The starting design is a nanobody against the bacterial large ribosomal subunit protein uL22. It lies across a helical stretch and both ends of the target chain. Every structure and outcome here is a computer prediction, with nothing measured in the lab.

Target: MEVSATAKYVRMSPQRGRAIARELPGLEINQAMATLAFMPNRAAAEIAKVVKSAAANAEHNYALDRDALRIQSVVVNDGPALRRFRAKSRGRVGMYVKRSGHITVTVEDGMT

Starting nanobody: EVQLVESGGGLVQAGGSLRLSCVASGITLRNRGLAWYRQPPGNERDWVATIGKSRTAYADSVKGRFTVSRDNAKNTLYLQMNSLEPEDTATYYCWDLKLRIWGQGTLVTVSS

Backbone model:
Amino acid sequence: MEVSATAKYVRMSPQRGRAIARELPGLEINQAMATLAFMPNRAAAEIAKVVKSAAANAEHNYALDRDALRIQSVVVNDGPALRRFRAKSRGRVGMYVKRSGHITVTVEDGMT
Amino acid sequence: EVQLVESGGGLVQAGGSLRLSCVASGITLRNRGLAWYRQPPGNERDWVATIGKSRTAYADSVKGRFTVSRDNAKNTLYLQMNSLEPEDTATYYCWDLKLRIWGQGTLVTVSS
């Protein structure tokens, strides 16, 4: 059985998110959370929230205890990018791109 | 060595009832996540029900007709199946979520 959770429009770098996501398949939930907690960046923190949500969905909807779950996949897609203008120095305006991503975590109980 | 042994399958007429048993050896079922799966002839295994540490969940196709329970004194998982339909015909398997093992299965045949 596979159970998913998705967070859309997450303020993070999708490229960094994908790099982190590659490391997670096959890990137990607690191992994944420990790995993500070691990473002091926004993408890891946001992915950790979605991992918790997928595990909670599995527990609430399918009675799958958290310690029985493993990461099946983590997919990070590009979300919209927002162009913003900010004063950088006296008389100058800088353009910033605020990137976003969509995170989908799928957990599984090992039934194949 | 851990083993799960399913029993209680047989031939029953539509509308009838059966109780399946899954006897565990080598582990204690108390506070364990356990599931019932079924494999209809020529099809993949489908989830039926899960009994977790604090929750129980059922597939929509069996809700209200099937009840999963456990007897810790007998170290046995049960599946009470009522109002059986021909579509319930399958080999039923007990699944241990932690060790990711199942038994040999027990065949249930529901005739119209």
């Amino acid at each position: 059985m596979e159970v998913s959770a998705t967070a859309k429009y997450v303020r993070m770098s999708p490229q960094r998110g994908r790099a982190i996501a590659r490391e997670l398949p096959g890990l137990e939930i607690n191992q994944a959370m420990a790995t993500l907690a070691f990473m002091p960046n926004r993408a890891a923190a946001e992915i950790a929230k979605v991992v918790k949500s997928a595990a909670a969905n599995a527990e609430h909807n399918y009675a799958l205890d958290r310690d029985a779950l493993r990461i099946q996949s983590v997919v990070v897609n590009d979300g919209p990018a927002l162009r913003r203008f900010r004063a950088k120095s006296r008389g100058r305006v800088g353009m910033y791109v605020k990137r976003s991503g969509h995170i989908t975590v799928t957990v599984e109980d090992g039934m194949t | 060595e851990v083993q799960l042994v399913e029993s209680g399958g047989g031939l029953v007429q539509a509308g009838g009832s059966l109780r399946l048993s899954c006897v565990a050896s080598g582990i204690t079922l108390r506070n364990r996540g356990l599931a019932w799966y079924r494999q209809p002839p020529g099809n993949e295994r489908d989830w039926v029900a899960t009994i977790g540490k604090s929750r129980t969940a059922y597939a929509d196709s069996v809700k209200g007709r099937f009840t999963v329970s456990r007897d810790n004194a007998k170290n046995t998982l049960y599946l009470q199946m009522n109002s059986l339909e021909p579509e319930d015909t399958a080999t039923y398997y007990c699944w241990d979520l932690k060790l990711r093992i199942w038994g040999q299965g027990t065949l249930v045949t529901v005739s119209s």

Numbering runs sequentially along each chain. The binder's CDR2 loop covers target residues Glu59 to Asp67, while CDR3 reaches Leu64, Arg70 and the tail from Glu108 to Met111. Framework residues Tyr37 and Trp102 also touch that tail, and Trp47 rests on the target's Met1 and Tyr62. Each trial mutates the parent, meaning the best design so far.

## Trial 1: Positions 50 and 57

Binder Thr50 hydrogen-bonds to the backbone of target Tyr62 and touches Ala63, while binder Ala57 rests against Tyr62. What happens with Thr50Ile and Ala57Gly?

The pair is predicted to impair binding severely, and no reliable pose emerges. Isoleucine lacks threonine's hydroxyl and glycine lacks alanine's methyl, so either may loosen the hold on Tyr62.

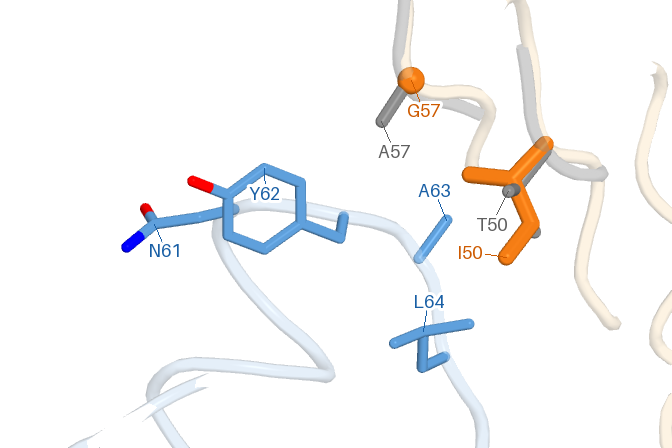
Thr50Ile and Ala57Gly overlaid on the parent's pose near target Tyr62 and Ala63, with old side chains gray, new ones orange and target residues blue. Here and below, any dashes link polar atoms that lie close in one sampled model; the discussion ignores those that don't recur across predictions.

## Trial 2: Positions 57 and 95

How do Ala57Tyr and Trp95His fare, given that Ala57 touches target Tyr62 and Trp95 covers target Gly110 and Met111?

Together they are predicted to impair binding greatly, leaving the placement uncertain. Tyrosine may crowd position 57, and polar histidine may be a poor partner for methionine.

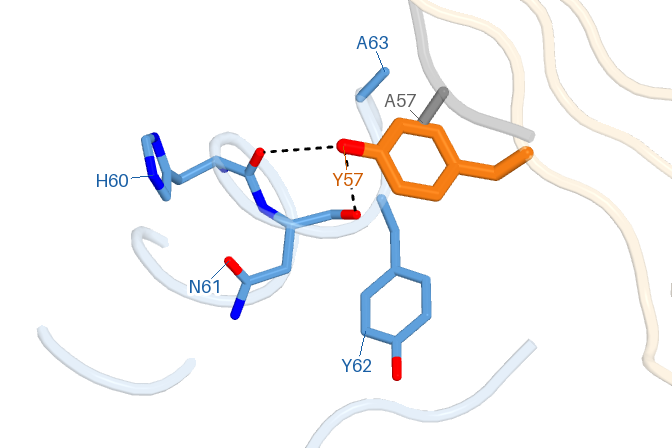
Ala57Tyr beside target Tyr62 and Ala63.

## Trial 3: Positions 54 and 97

Binder Ser54 grazes target Glu59, and Leu97 lies against target Leu64 and Asp109. What follows from Ser54Val and Leu97Met?

These mutations are predicted to impair binding. Val54 stays peripheral, while Met97 keeps Leu64 and trades Asp109 for Ala68. New hydrogen bonds appear elsewhere, so the contacts do not readily explain the decline.

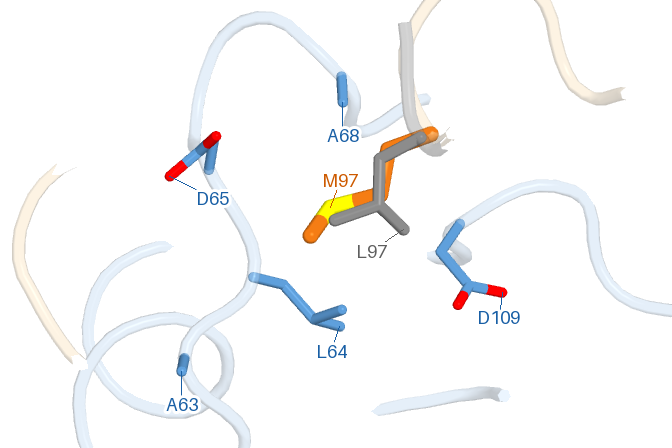
Leu97Met among target Leu64, Ala68 and Asp109.

## Trial 4: Positions 50 and 97

Thr50 bonds to the backbone of target Tyr62, and Leu97 touches target Leu64 and Asp109. What do Thr50Asn and Leu97Gln do?

They are predicted to improve binding, and both enter the parent. Asn50 preserves threonine's contacts. Gln97 still meets Leu64 and adds a hydrogen bond to the backbone of target Asp65, although binder Lys53 lets go of Asp65 and Asp67. Amide side chains plausibly suit this exposed backbone, but neither mutation can be credited alone.

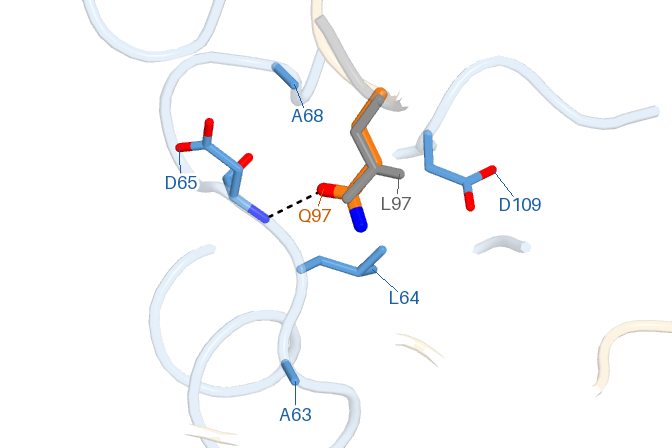
Leu97Gln near target Leu64 and Asp65.

## Trial 5: Positions 52 and 55

Binder Gly52 just brushes target Ala63, while Arg55 lies on target His60 and Ala63. Where do Gly52Asp and Arg55Tyr lead?

They are predicted to impair binding sharply, with no dependable pose. Adding a negative charge and removing a positive one probably sits badly near the target's acidic Glu59 and Asp65.

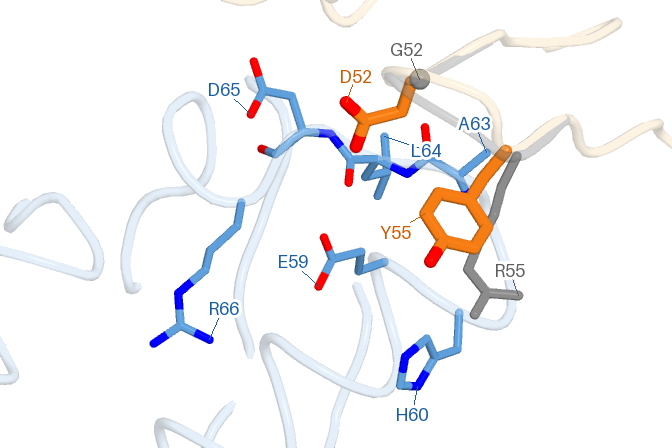
Arg55Tyr and Gly52Asp overlaid on the parent's pose near target Glu59, His60, Ala63 and Asp65.

## Trial 6: Positions 50 and 97 again

Asn50 and Gln97 bond to the target backbone at Tyr62 and Asp65, respectively. What comes of Asn50Phe and Gln97Tyr?

The swap is predicted to impair binding heavily. The binder shifts, both rings settle against target Met1 and Leu64, and framework Trp47 loses its contacts. Both backbone bonds vanish, suggesting that hydrophobic bulk cannot stand in for them.

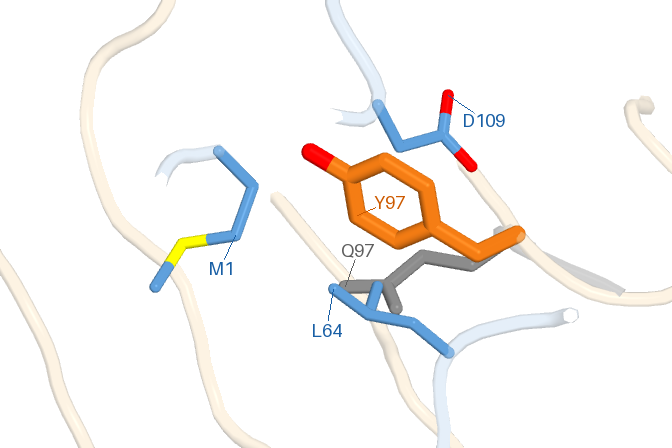
Gln97Tyr near target Met1, Leu64 and Asp109, with the parent overlaid on the new pose.

## Trial 7: Positions 56 and 95

What is the effect of Thr56Lys and Trp95Ile, where Thr56 skims target Ala63 and Trp95 presses on target Met111?

The combination is predicted to improve binding and becomes the parent. Lys56 remains marginal and Ile95 keeps Met111. Binder Lys53 regains target Asp65, and Gln97 adds a bond to the backbone of Ala63. The smaller isoleucine may let the loops settle, or lysine's charge may suit the acidic surface.

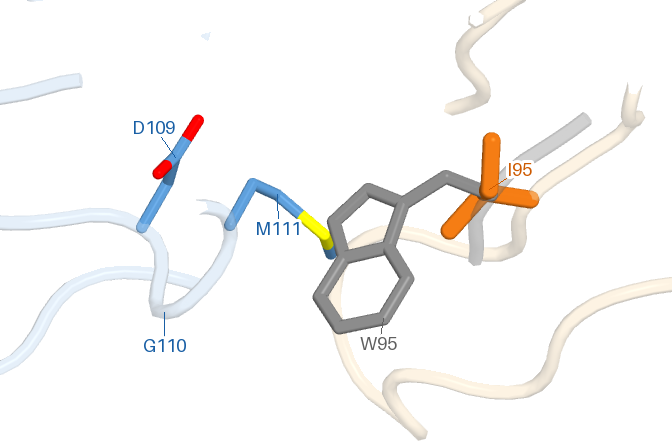
Trp95Ile beside target Gly110 and Met111.

## Trial 8: Positions 57 and 100

Ala57 touches target Tyr62. Binder Arg100 forms a salt bridge with target Glu108, bonds to the Asp109 backbone and contacts Gly110, Met111 and the like-charged Arg70. How does the design respond to Ala57Leu and Arg100His?

This variant is predicted to impair binding substantially. His100 keeps the backbone bond but not the salt bridge. Leu57 meets Tyr62 while Trp47 loses it, hinting that the larger side chain displaces its neighbor.

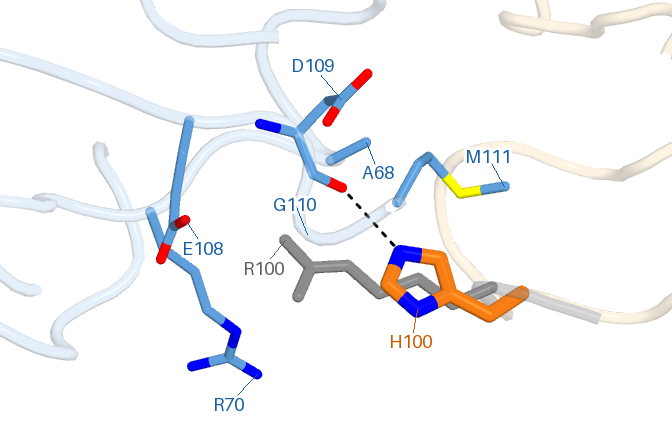
Arg100His near target Arg70, Glu108 and Asp109.

## Trial 9: Positions 52 and 95

Gly52 lightly touches target Ala63 and Asp65, and Ile95 meets target Met111. What results from Gly52Thr and Ile95Phe?

The two are predicted to impair binding. Thr52 fits against Ala63, Leu64 and Asp65, and Phe95 retains Met111, but Lys53 loses Asp65 and Arg100 loses its salt bridge. Filling space at position 52 apparently does not guarantee a gain.

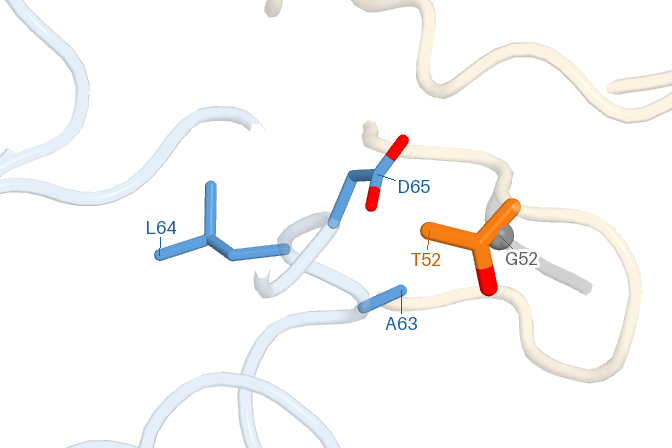
Gly52Thr against target Ala63, Leu64 and Asp65.

## Trial 10: Positions 55 and 100

Arg55 now hydrogen-bonds to target His60 and touches Glu59 and Ala63, while Arg100 holds the target's tail. What happens under Arg55Tyr and Arg100Asn?

Replacing both arginines is predicted to impair binding drastically. The nanobody adopts a different pose, with Tyr55 on target Glu23, Thr35, Phe38 and Met39, and Asn100 without a lasting contact. Losing both charges may weaken the attraction to the original acidic site.

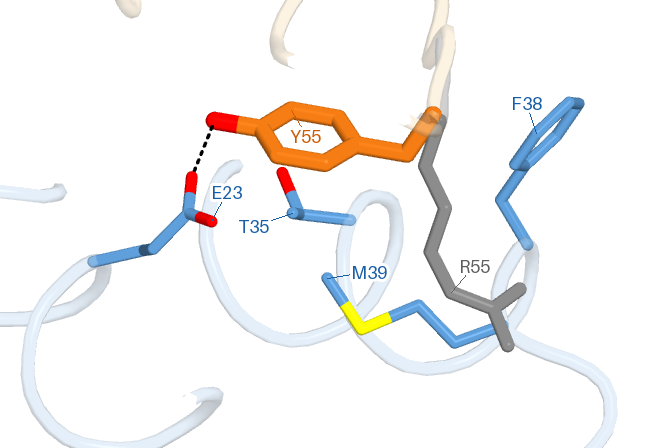
Arg55Tyr near target Glu23, Thr35, Phe38 and Met39, with the parent overlaid on the new pose.

## Trial 11: Positions 51 and 100

Binder Ile51 hardly reaches target Ala63, whereas Arg100 engages Arg70 and Glu108 through Met111. What do Ile51Arg and Arg100Gly change?

Predicted binding is about the same, so the parent stays. Arg51 remains peripheral and Gly100 only grazes the tail. Gln97 exchanges its backbone bonds for one with target Gly110, and Lys53 pairs with Asp67. Arg100 thus looks dispensable here, perhaps because these contacts or the relocated charge compensate.

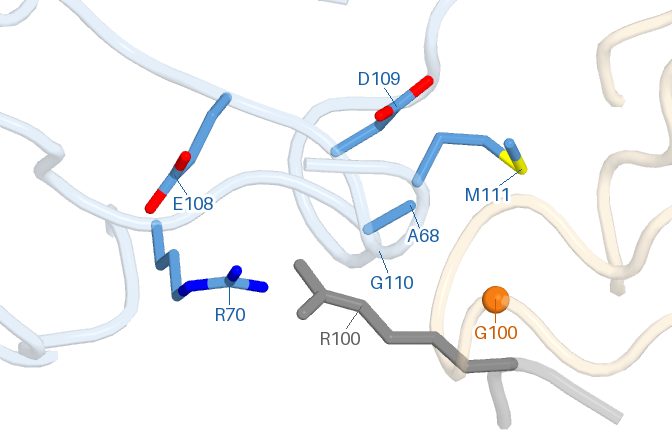
Arg100Gly near target Glu108, Gly110 and Met111.

## Trial 12: Positions 53 and 56

Lys53 touches target Asp65 and bonds to it through its own backbone, while Lys56 skims Ala63. How do Lys53Gln and Lys56Met compare?

They leave predicted binding essentially unchanged and are not kept. Both new residues make only faint contact, and binder Lys98 forms a salt bridge with target Asp67. Neither replaced lysine seems essential.

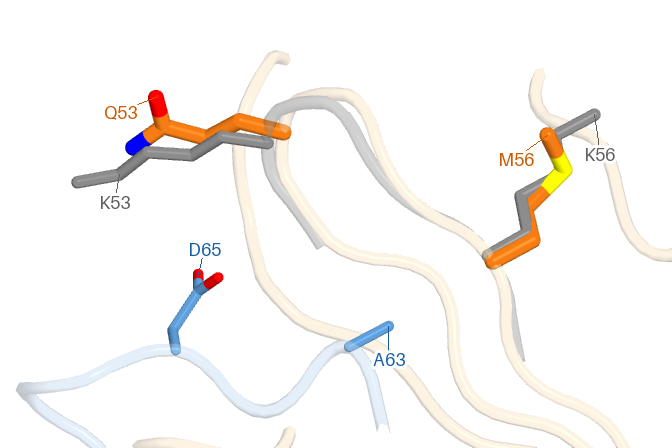
Lys53Gln and Lys56Met near target Ala63 and Asp65.

## Trial 13: Positions 50 and 52

What about Asn50Asp and Gly52Ala, with Asn50 bonded to the target's Tyr62 backbone and Gly52 brushing Ala63 and Asp65?

They are predicted to impair binding profoundly, and the binder finds no convincing placement. Aspartate resembles asparagine in shape but is negative and cannot donate a hydrogen bond to a backbone carbonyl. That is a likely cause, though Ala52 may contribute.

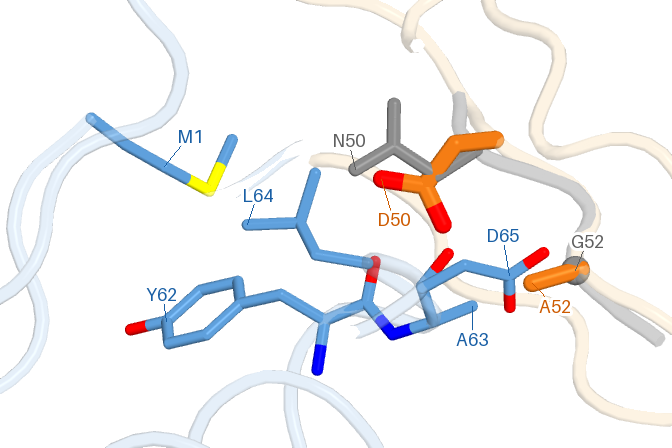
Asn50Asp and Gly52Ala overlaid on the parent's pose along target Tyr62 to Asp65.

## Trial 14: Positions 53 and 57

Lys53 holds target Asp65, and Ala57 sits on target Tyr62. What follows Lys53Asn and Ala57His?

The pair is predicted to impair binding markedly. The pose shifts, Asn53 merely grazes Ala63, and His57 contacts Tyr62 while Trp47 loses it. Since Lys53 was replaceable in trial 12, crowding at position 57 is the likelier explanation.

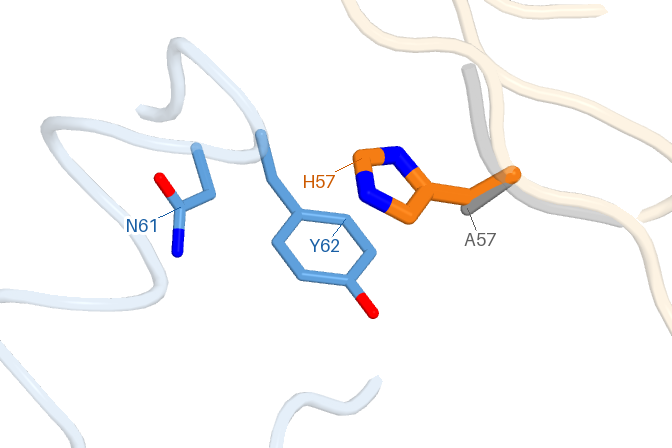
Ala57His beside target Asn61 and Tyr62, with the parent overlaid on the new pose.

## Trial 15: Positions 51 and 55

Ile51 is barely in reach of target Ala63, and Arg55 spans Glu59, His60 and Ala63. What difference do Ile51Leu and Arg55Lys make?

Predicted binding holds roughly steady, and the parent is retained. Leu51 stays at the margin. Lys55 covers the same residues without the His60 hydrogen bond, suggesting that a long, positive side chain matters more than that bond.

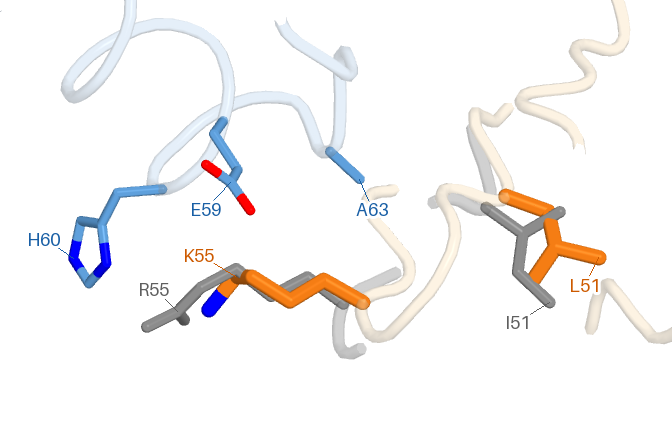
Arg55Lys and Ile51Leu near target Glu59, His60 and Ala63.

## Trial 16: Positions 32 and 95

Binder Arg32, in CDR1, grazes target Asp65, and Ile95 rests on Met111. How do Arg32Ser and Ile95Leu turn out?

They are predicted to impair binding. Ser32 makes no stable contact, and Leu95 leaves Met111 to skim Asp109 and Gly110. Gln97 also loses Ala63 and Leu64. Isoleucine's branching may fit better, although the lost positive charge could matter too.

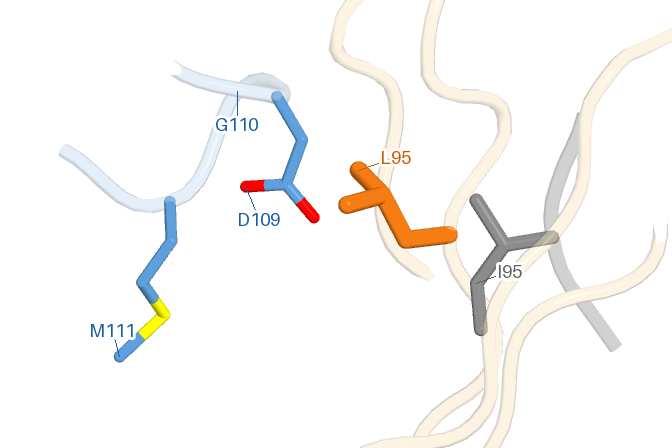
Ile95Leu near target Asp109, Gly110 and Met111.

## Trial 17: Positions 52 and 98

Gly52 lies just within reach of target Ala63 and Asp65, while Lys98 touches target Asp67. What do Gly52His and Lys98Leu bring?

These mutations are predicted to improve binding and are carried forward. His52 lies along Ala63, Leu64 and Asp65 and hydrogen-bonds to the Leu64 backbone, while Leu98 covers Asp67 and Ala68. As in trial 9, Lys53 loses Asp65 and Arg100 its salt bridge. The backbone bond, which Thr52 lacked, or leucine's added contact may make the difference.

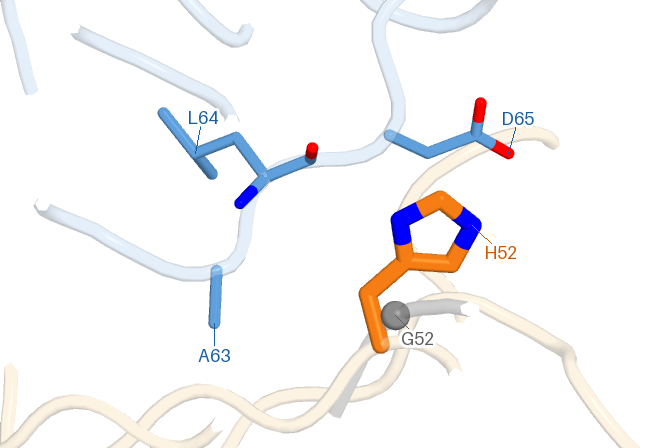
Gly52His against target Ala63, Leu64 and Asp65.

## Trial 18: Positions 55 and 57

Arg55 bonds to target His60 and touches Ala63, and Ala57 meets Tyr62. What happens with Arg55Phe and Ala57Leu?

The change is predicted to impair binding. Phe55 covers Glu59, His60 and Ala63 without the hydrogen bond, and His52 trades its Leu64 bond for one to Glu59. Leu57 touches Tyr62 and Trp47 again loses it, consistent with crowding.

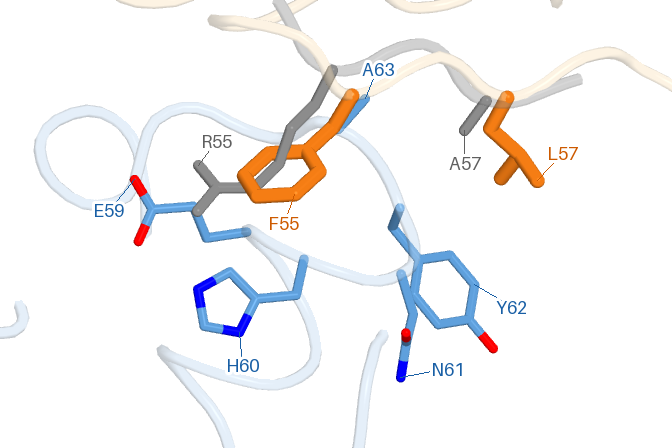
Arg55Phe and Ala57Leu near target Glu59, His60, Tyr62 and Ala63.

## What the target wants

The best design comes from trial 17 and carries Thr50Asn, Gly52His, Thr56Lys, Trp95Ile, Leu97Gln and Lys98Leu. It is predicted to bind far better than the start, with a confidently modelled interface.

Final nanobody: EVQLVESGGGLVQAGGSLRLSCVASGITLRNRGLAWYRQPPGNERDWVANIHKSRKAYADSVKGRFTVSRDNAKNTLYLQMNSLEPEDTATYYCIDQLLRIWGQGTLVTVSS

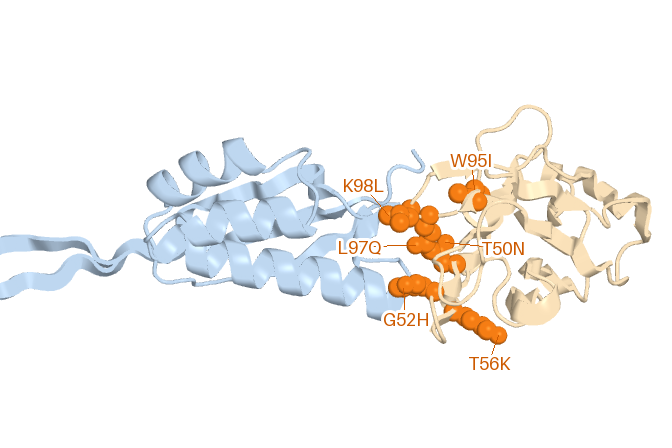
The final complex, with the target pale blue, the binder pale orange and side chains that differ from the start as orange spheres.

Because mutations came in pairs, individual preferences remain inferences. Above all, the predictions favor neutral, polar side chains that hydrogen-bond to the target backbone from Tyr62 to Asp65, as binder Asn50, His52 and Gln97 do. They also favor alanine at 57, sharing target Tyr62 with Trp47, and arginine or lysine at 55, beside target Glu59 and His60.

At the target's tail, they favor isoleucine at 95, joining binder Tyr37 and Trp102 around Met111. Leu98 suits the patch at target Asp67 and Ala68. Arg100 adds backbone bonds but can be replaced in at least one context, and positions 51, 53 and 56 tolerate some change.

The predictions argue against aspartate at 50 or 52, hydrophobic replacements at 50 or 97, aromatic rings at 55, and either enlarging or removing the methyl group at 57.